Scientist: What is the target?

Colleague: Ciliary neurotrophic factor, a helical cytokine, from the fish group Euacanthomorphacea. The site combines helical and loop residues from separate stretches of its chain.

Scientist: Here is the target sequence: MTNVWFLFFKEVLKQRDYDKSTQLDCEKQRRMNGHVKKMRFQRFLETAATLLYFLLLLAVYSSTSVAASRNQCGKDLRQTLKLTNLVYRETVALTKLYVASQGDGFQQGFCKASVSGIPDPNISGLEPSERIASIYTQLQAFLLHLKQVQEQQENLQPPTSQLLDQLTKVTAYSKRLLVRIKAFYSVLFPNLPLPEPAGGPTTLPPAQNVFQQKVYGCVVLTTYKKLLLNISKERKTLKSKVCGTRRPMNTMNFFR

And the starting minibinder, 63 residues long: MYELTPEEYKMFYKGAEFYAKKYGFKDADEFIREFGPELLYQFMNSSDKQFEEYIKRRLRKRA

In silico complex, binder last:
């Protein structure tokens, strides 16, 4: 910015020097009229070229700003999906251990039971920009369900149970994933509030007998596993449809 | 009597099929009949350890 003003003042001083030299010779006034017109046209061309150069610099600045924003979005997305894949693998192992820990008569088919209040893990029906908000609200809901499952299983399992340890581990990883998703959403939508669950506050099931608790935990883990898998499948869509359409700060506001 | 949803009854019956086979009963119906109404209560309200202890205790009385 300072260099542009320096160049402008330099051109003004040159014009003044030319004007002083011509005022002393009346006999050359006809030639000087032609020379003055040629010099005025050259100054106009120099001014127009300077403005064009400045406009080209603004265009280059805008283009590089868009590319940098899209690159950072892609990096943040990749890091978030790496954690998602870790949580998914741990949740697969947790689901198997859960079923094995409920007794010999407890069957994997019981995990297909209907339980109210558990989010639908299908996000592909949403617009790509809305999928991140849905992932955030579903992770919040599943953290409440995971806490309930852990509290219930603490009453059913030995204190040293591998199941309890794995529940703690997946819950901790899921909290880290929620933090990553929250940060990612806030970068993408800085002027929007954090999303709220569409159906209102998460509803935990009312008083359950022991068997209902066993089935509830299985349905929670199986459904959460599906959500995590669905998130991991979103890499291309979120990169192209969310990161790829990201706009930098409005350039008009930049010059205010 | 304990009220079951249709879904809960199906799951109870599947559990009974498993234990019937494990302990040498003809089918789930024989197992349920032999253990009586207390079987359903124990299935719905017992931890894994408690339920197995119940079943083994009842089987020892038959021997």

How do they meet?

Colleague: The binder's first helix lies along the target's D104 to S114 and reaches F211, Q212 and V215. Its third helix and the following loop meet V210, F211 and K214. Here, residues numbered above 100 are the target's and the rest are the binder's. All structures and binding effects are computed predictions, not laboratory measurements.

Scientist: What happens with F43->Y, M44->F and S46->D?

Colleague: Predicted affinity falls steeply. F43 and M44 originally rest against F211, while the backbones of M44 and S46 hydrogen-bond to the target. The variant has no reliable placement, so blame cannot be assigned, and the start remains the parent sequence.

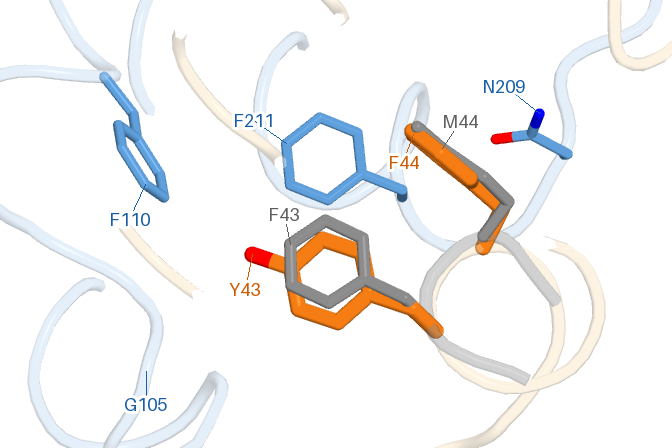
M44->F and F43->Y near target F110, N209 and F211, with old side chains gray, new ones orange and target residues blue. Only one of the repeated predictions is pictured each time, with dashes for its possible hydrogen bonds; the discussion ignores those that don't recur across predictions.

Scientist: And E7->Q, F35->M and S47->T?

Colleague: This is a better predicted binder and becomes the parent sequence. Q7, like the glutamate, touches A113 and hydrogen-bonds to the S114 backbone. Position 35 stays off the interface, and the loop's position 47 still grazes L156, V210 and K214. These unchanged contacts don't explain the gain.

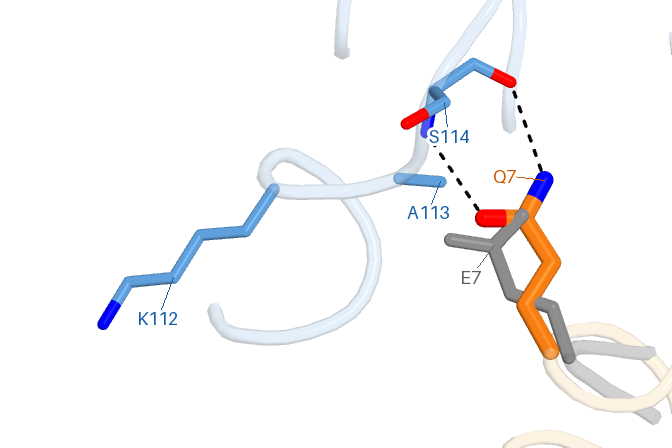
E7->Q beside target K112, A113 and S114.

Scientist: What about D48->G, in the fourth helix?

Colleague: It is predicted to bind more tightly and is carried forward. The aspartate presses on G103, whereas glycine only brushes Q102, G103 and K214. Removing the side chain may relieve crowding, or spare a charge the cost of shedding water.

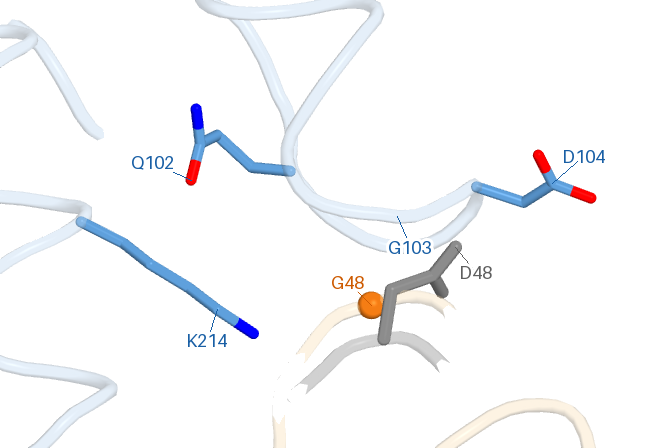
D48->G near target Q102, G103, D104 and K214.

Scientist: How do E8->A and Y19->H fare?

Colleague: The calculation disfavors them, so the parent sequence stands. Alanine loses E8's hydrogen bond to Q212. The shorter histidine gives up Y19's packing and hydrogen bond with the G105 backbone. Either loss could matter.

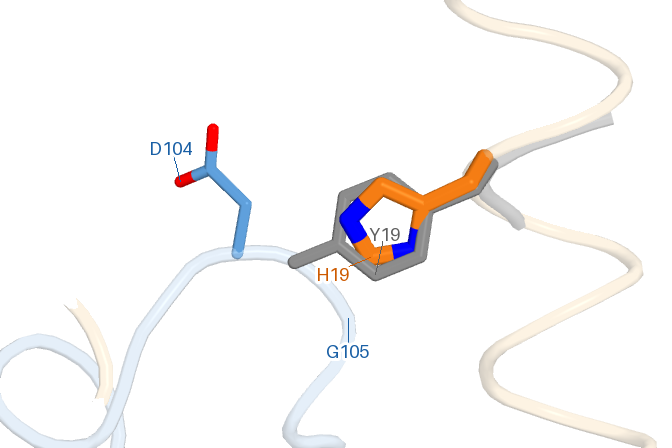
Y19->H beside target D104 and G105.

Scientist: What about E8->D, F18->M and S46->Q?

Colleague: The variant is predicted to bind much more weakly and is dropped. The hydrogen bonds to Q212 and K214 survive, but M18 lies on G105 and Q107, where F18 covers D104 and G105. Y2 gains packing on A207 to N209 as M44 loses N209. A flat ring may suit the glycine's exposed backbone better, though no edit is isolated.

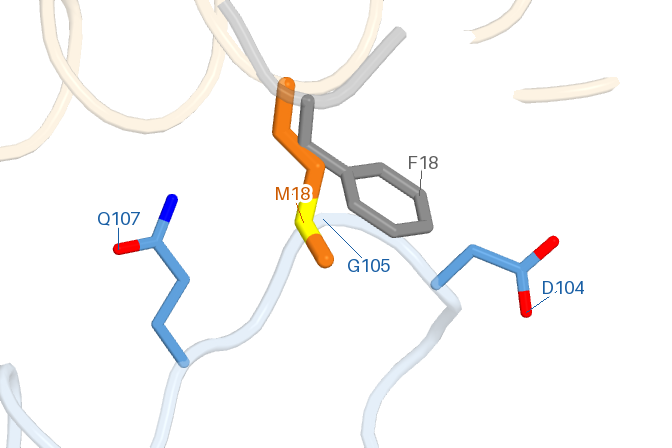
F18->M near target D104, G105 and Q107.

Scientist: And G15->H, F43->D and T47->M?

Colleague: A far poorer predicted binder, also dropped. G15 only skims the target, whereas histidine packs on G105, F106, F110 and F211 and adds hydrogen bonds. D43 trades F211 for L156 and a salt bridge with K214, and M47 loses T47's contact with L156. The binder shifts, breaking backbone hydrogen bonds from K14 to Q107 and M44 to V210. The new contacts may come at the cost of the original fit.

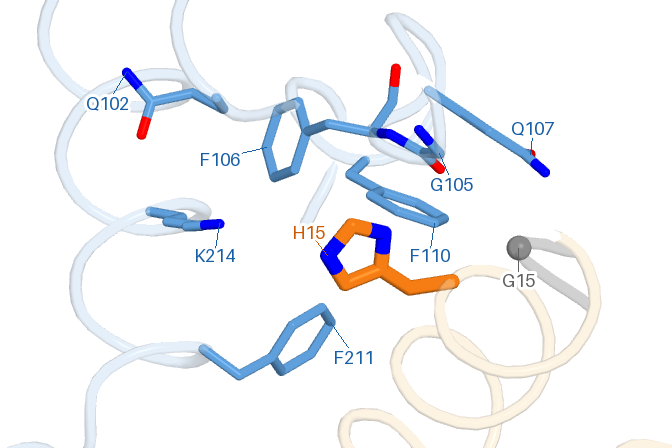
G15->H among target G105, F106, Q107, F110 and F211.

Scientist: What does K14->Q do alone?

Colleague: It is predicted to be harmless, with no gain, so K14 stays. Both residues lie against F110 and hydrogen-bond to Q107 through their backbone, which suggests the charge is dispensable.

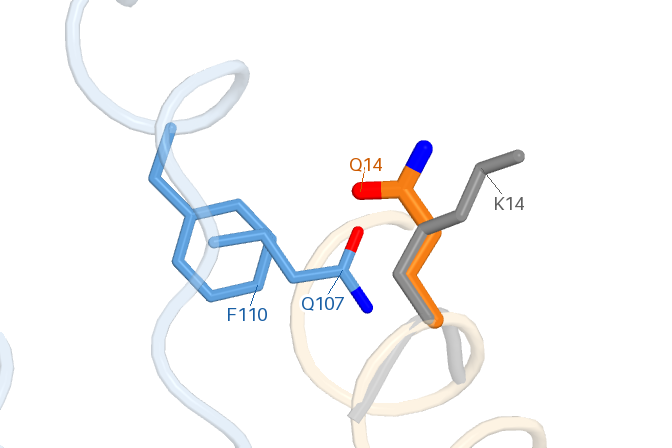
K14->Q beside target Q107 and F110.

Scientist: How about M11->A with E52->Y?

Colleague: The pair is predicted to be very harmful and is discarded. M11 sits against the hydrophobic F110, F211 and V215, while E52, in the fourth helix, touches D104 despite their like charges. The variant cannot be docked with confidence. Alanine plausibly leaves a hollow, but tyrosine may contribute too.

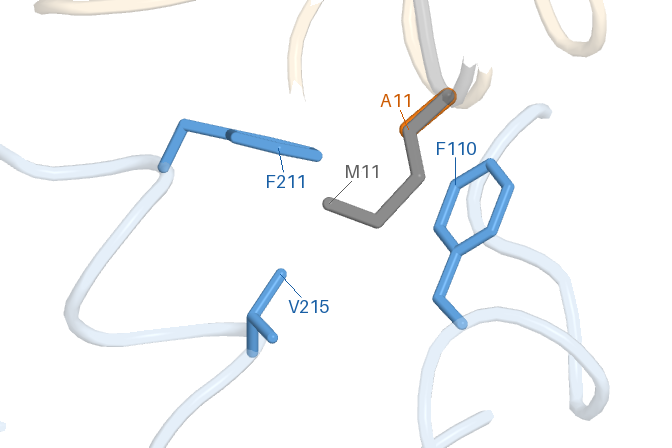
M11->A near target F110, F211 and V215, with the variant laid onto the earlier pose.

Scientist: And E8->I with S46->P?

Colleague: Predicted affinity falls sharply, so neither is kept. No dependable pose emerges. Isoleucine's side chain cannot replace E8's hydrogen bond to Q212, and proline might distort the loop whose backbone binds K214.

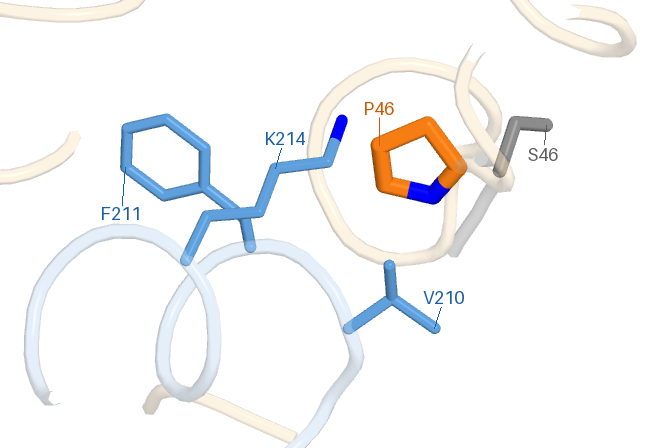
S46->P near target V210, F211 and K214, with the variant laid onto the earlier pose.

Scientist: What comes of M11->F and Y19->K?

Colleague: They are strongly disfavored by the calculation and left behind. F11 keeps methionine's partners and adds A113. K19 swaps the tyrosine's hold on G105 for a salt bridge with D104. The rigid phenylalanine may fit less well, or an exposed ion pair may not repay the loss of Y19.

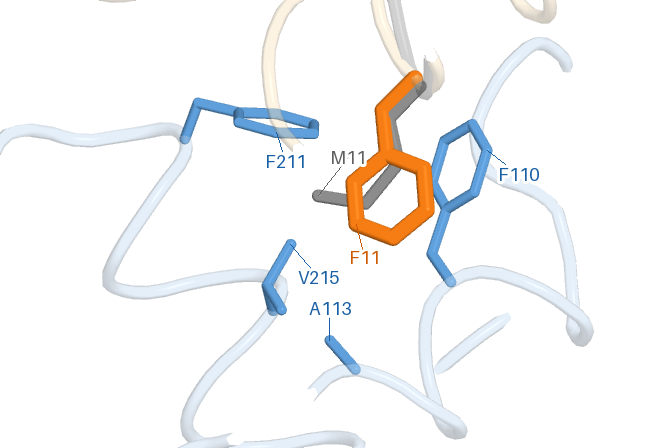
M11->F against target F110, A113, F211 and V215.

Scientist: What about G15->D, F43->M and M44->S?

Colleague: This variant is predicted to bind far more weakly and is set aside. Its placement is uncertain. Aspartate adds bulk and charge where G15 passes close to F110, and the other edits change both third-helix side chains covering F211. Any of them could be responsible.

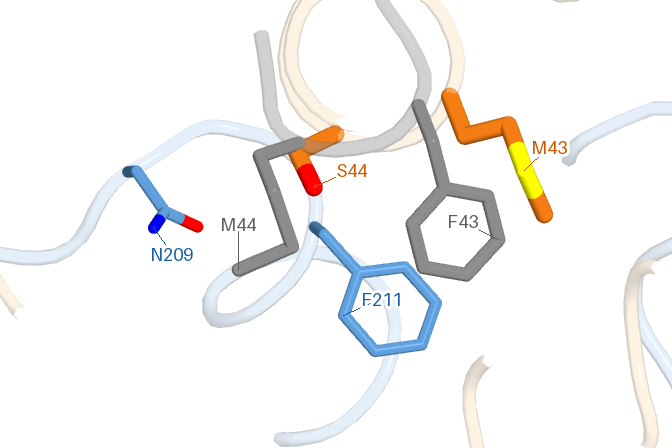
M44->S and F43->M near target N209 and F211, with the variant laid onto the earlier pose.

Scientist: And M44->L with S46->A?

Colleague: Predicted affinity rises, making this the parent sequence. L44 keeps the backbone-to-backbone hydrogen bonds with V210 and F211 but loses methionine's packing on N209 and F211. A46 keeps the backbone bond to K214, so serine's hydroxyl seems unnecessary. The contacts leave the improvement unexplained.

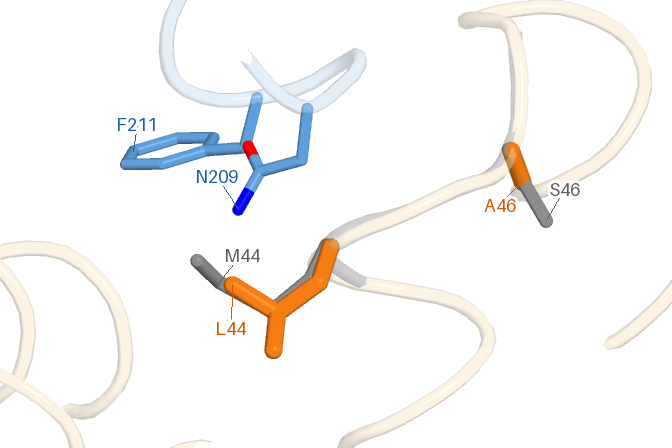
M44->L and S46->A near target N209 and F211.

Scientist: How do Y2->K and G48->V do?

Colleague: They give a much poorer predicted binder and are not kept. Near the binder's N-terminus, K2 loses Y2's hydrogen bond to Q212. V48 presses on Q102 and G103, and although L44 gains contact with F211, A46 loses its bond to K214. As with aspartate, a side chain at 48 may get in the way.

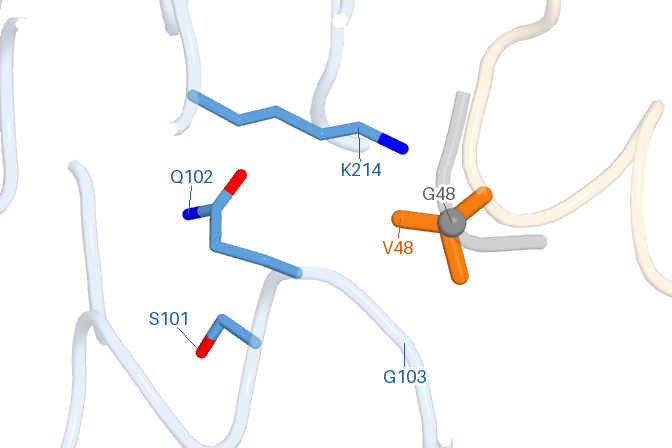
G48->V near target S101, Q102, G103 and K214.

Scientist: What about L44->R by itself?

Colleague: It is predicted to be very harmful, so leucine stays. The backbone bonds to V210 and F211 persist, while Y2 loses Q212. Side-chain identity evidently matters even here, perhaps because a long, charged residue is ill suited beside F211.

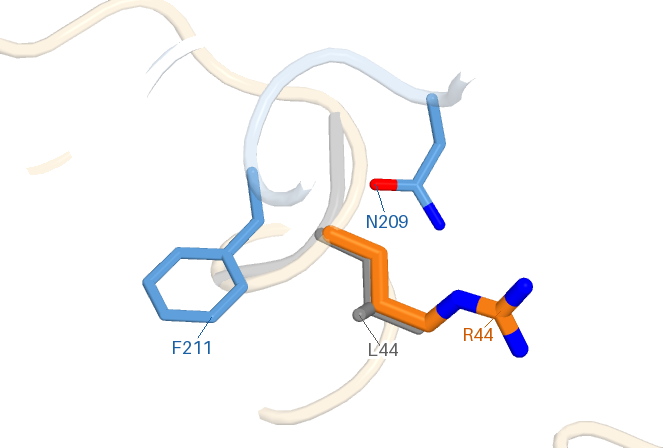
L44->R beside target N209 and F211.

Scientist: And Y2->S, K14->L and T47->S?

Colleague: Predicted affinity is essentially unchanged, and the parent sequence stays. L14 keeps the contacts with F110 and Q107, and S47 still touches L156. S2 loses the Q212 bond at no net cost, suggesting that this loss alone doesn't explain the previous two trials.

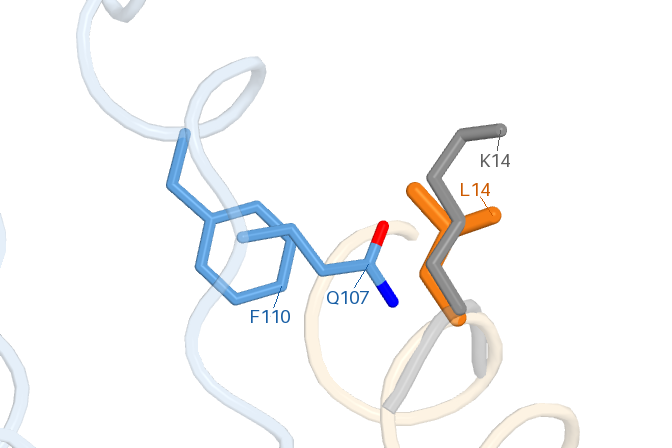
K14->L beside target Q107 and F110.

Scientist: What happens with L44->N and E52->Q?

Colleague: The calculation strongly disfavors them, and they are dropped. L44 pairs with the target's backbone and E52 hydrogen-bonds to that of D104, but the variant has no trustworthy pose. Removing the like charge beside D104 sounds useful, so the polar residue at 44 is a reasonable, unproven suspect.

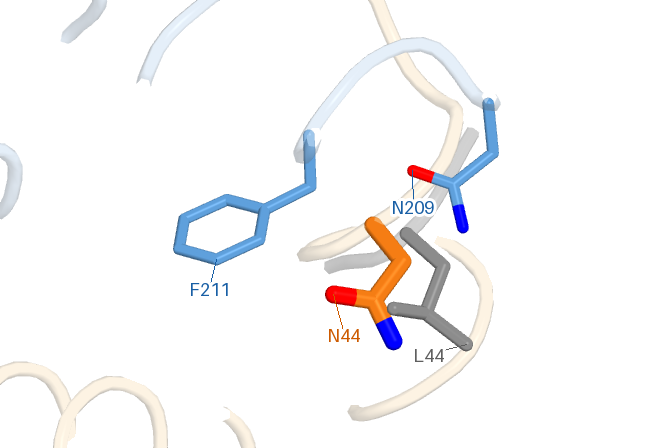
L44->N near target N209 and F211, with the variant laid onto the earlier pose.

Scientist: Which design is best overall?

Colleague: The one carrying E7->Q, F35->M, M44->L, S46->A, S47->T and D48->G. It is predicted to bind far more tightly than the start, with a confidently modelled interface.

Its sequence is: MYELTPQEYKMFYKGAEFYAKKYGFKDADEFIREMGPELLYQFLNATGKQFEEYIKRRLRKRA

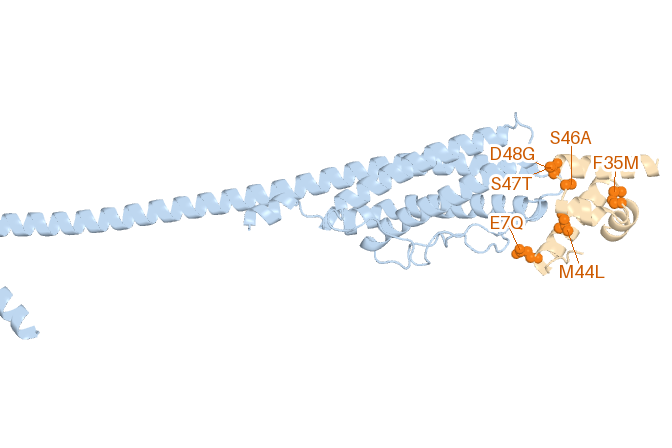
The final complex, target pale blue and binder pale orange, with side chains that differ from the start as orange spheres.

Scientist: So what does this target want from a binder?

Colleague: The predictions favor hydrophobic cover for F110, F211 and V215, supplied by M11 and F43, and aromatic rings at 18 and 19 over D104 and G105. Backbone hydrogen bonds from 14, 44 and 46 hold the pose, with leucine or methionine at 44 and a small residue at 46. Polar Q7, E8, K22 and E52 meet S114, Q212 and D104. Positions 2 and 14 appear tolerant.

They favor glycine at 48, and apparently at 15, and disfavor arginine at 44. Less certainly, since those edits come in groups, they argue against other polar residues at 44, proline at 46, resizing M11, and trading aromatic packing for salt bridges.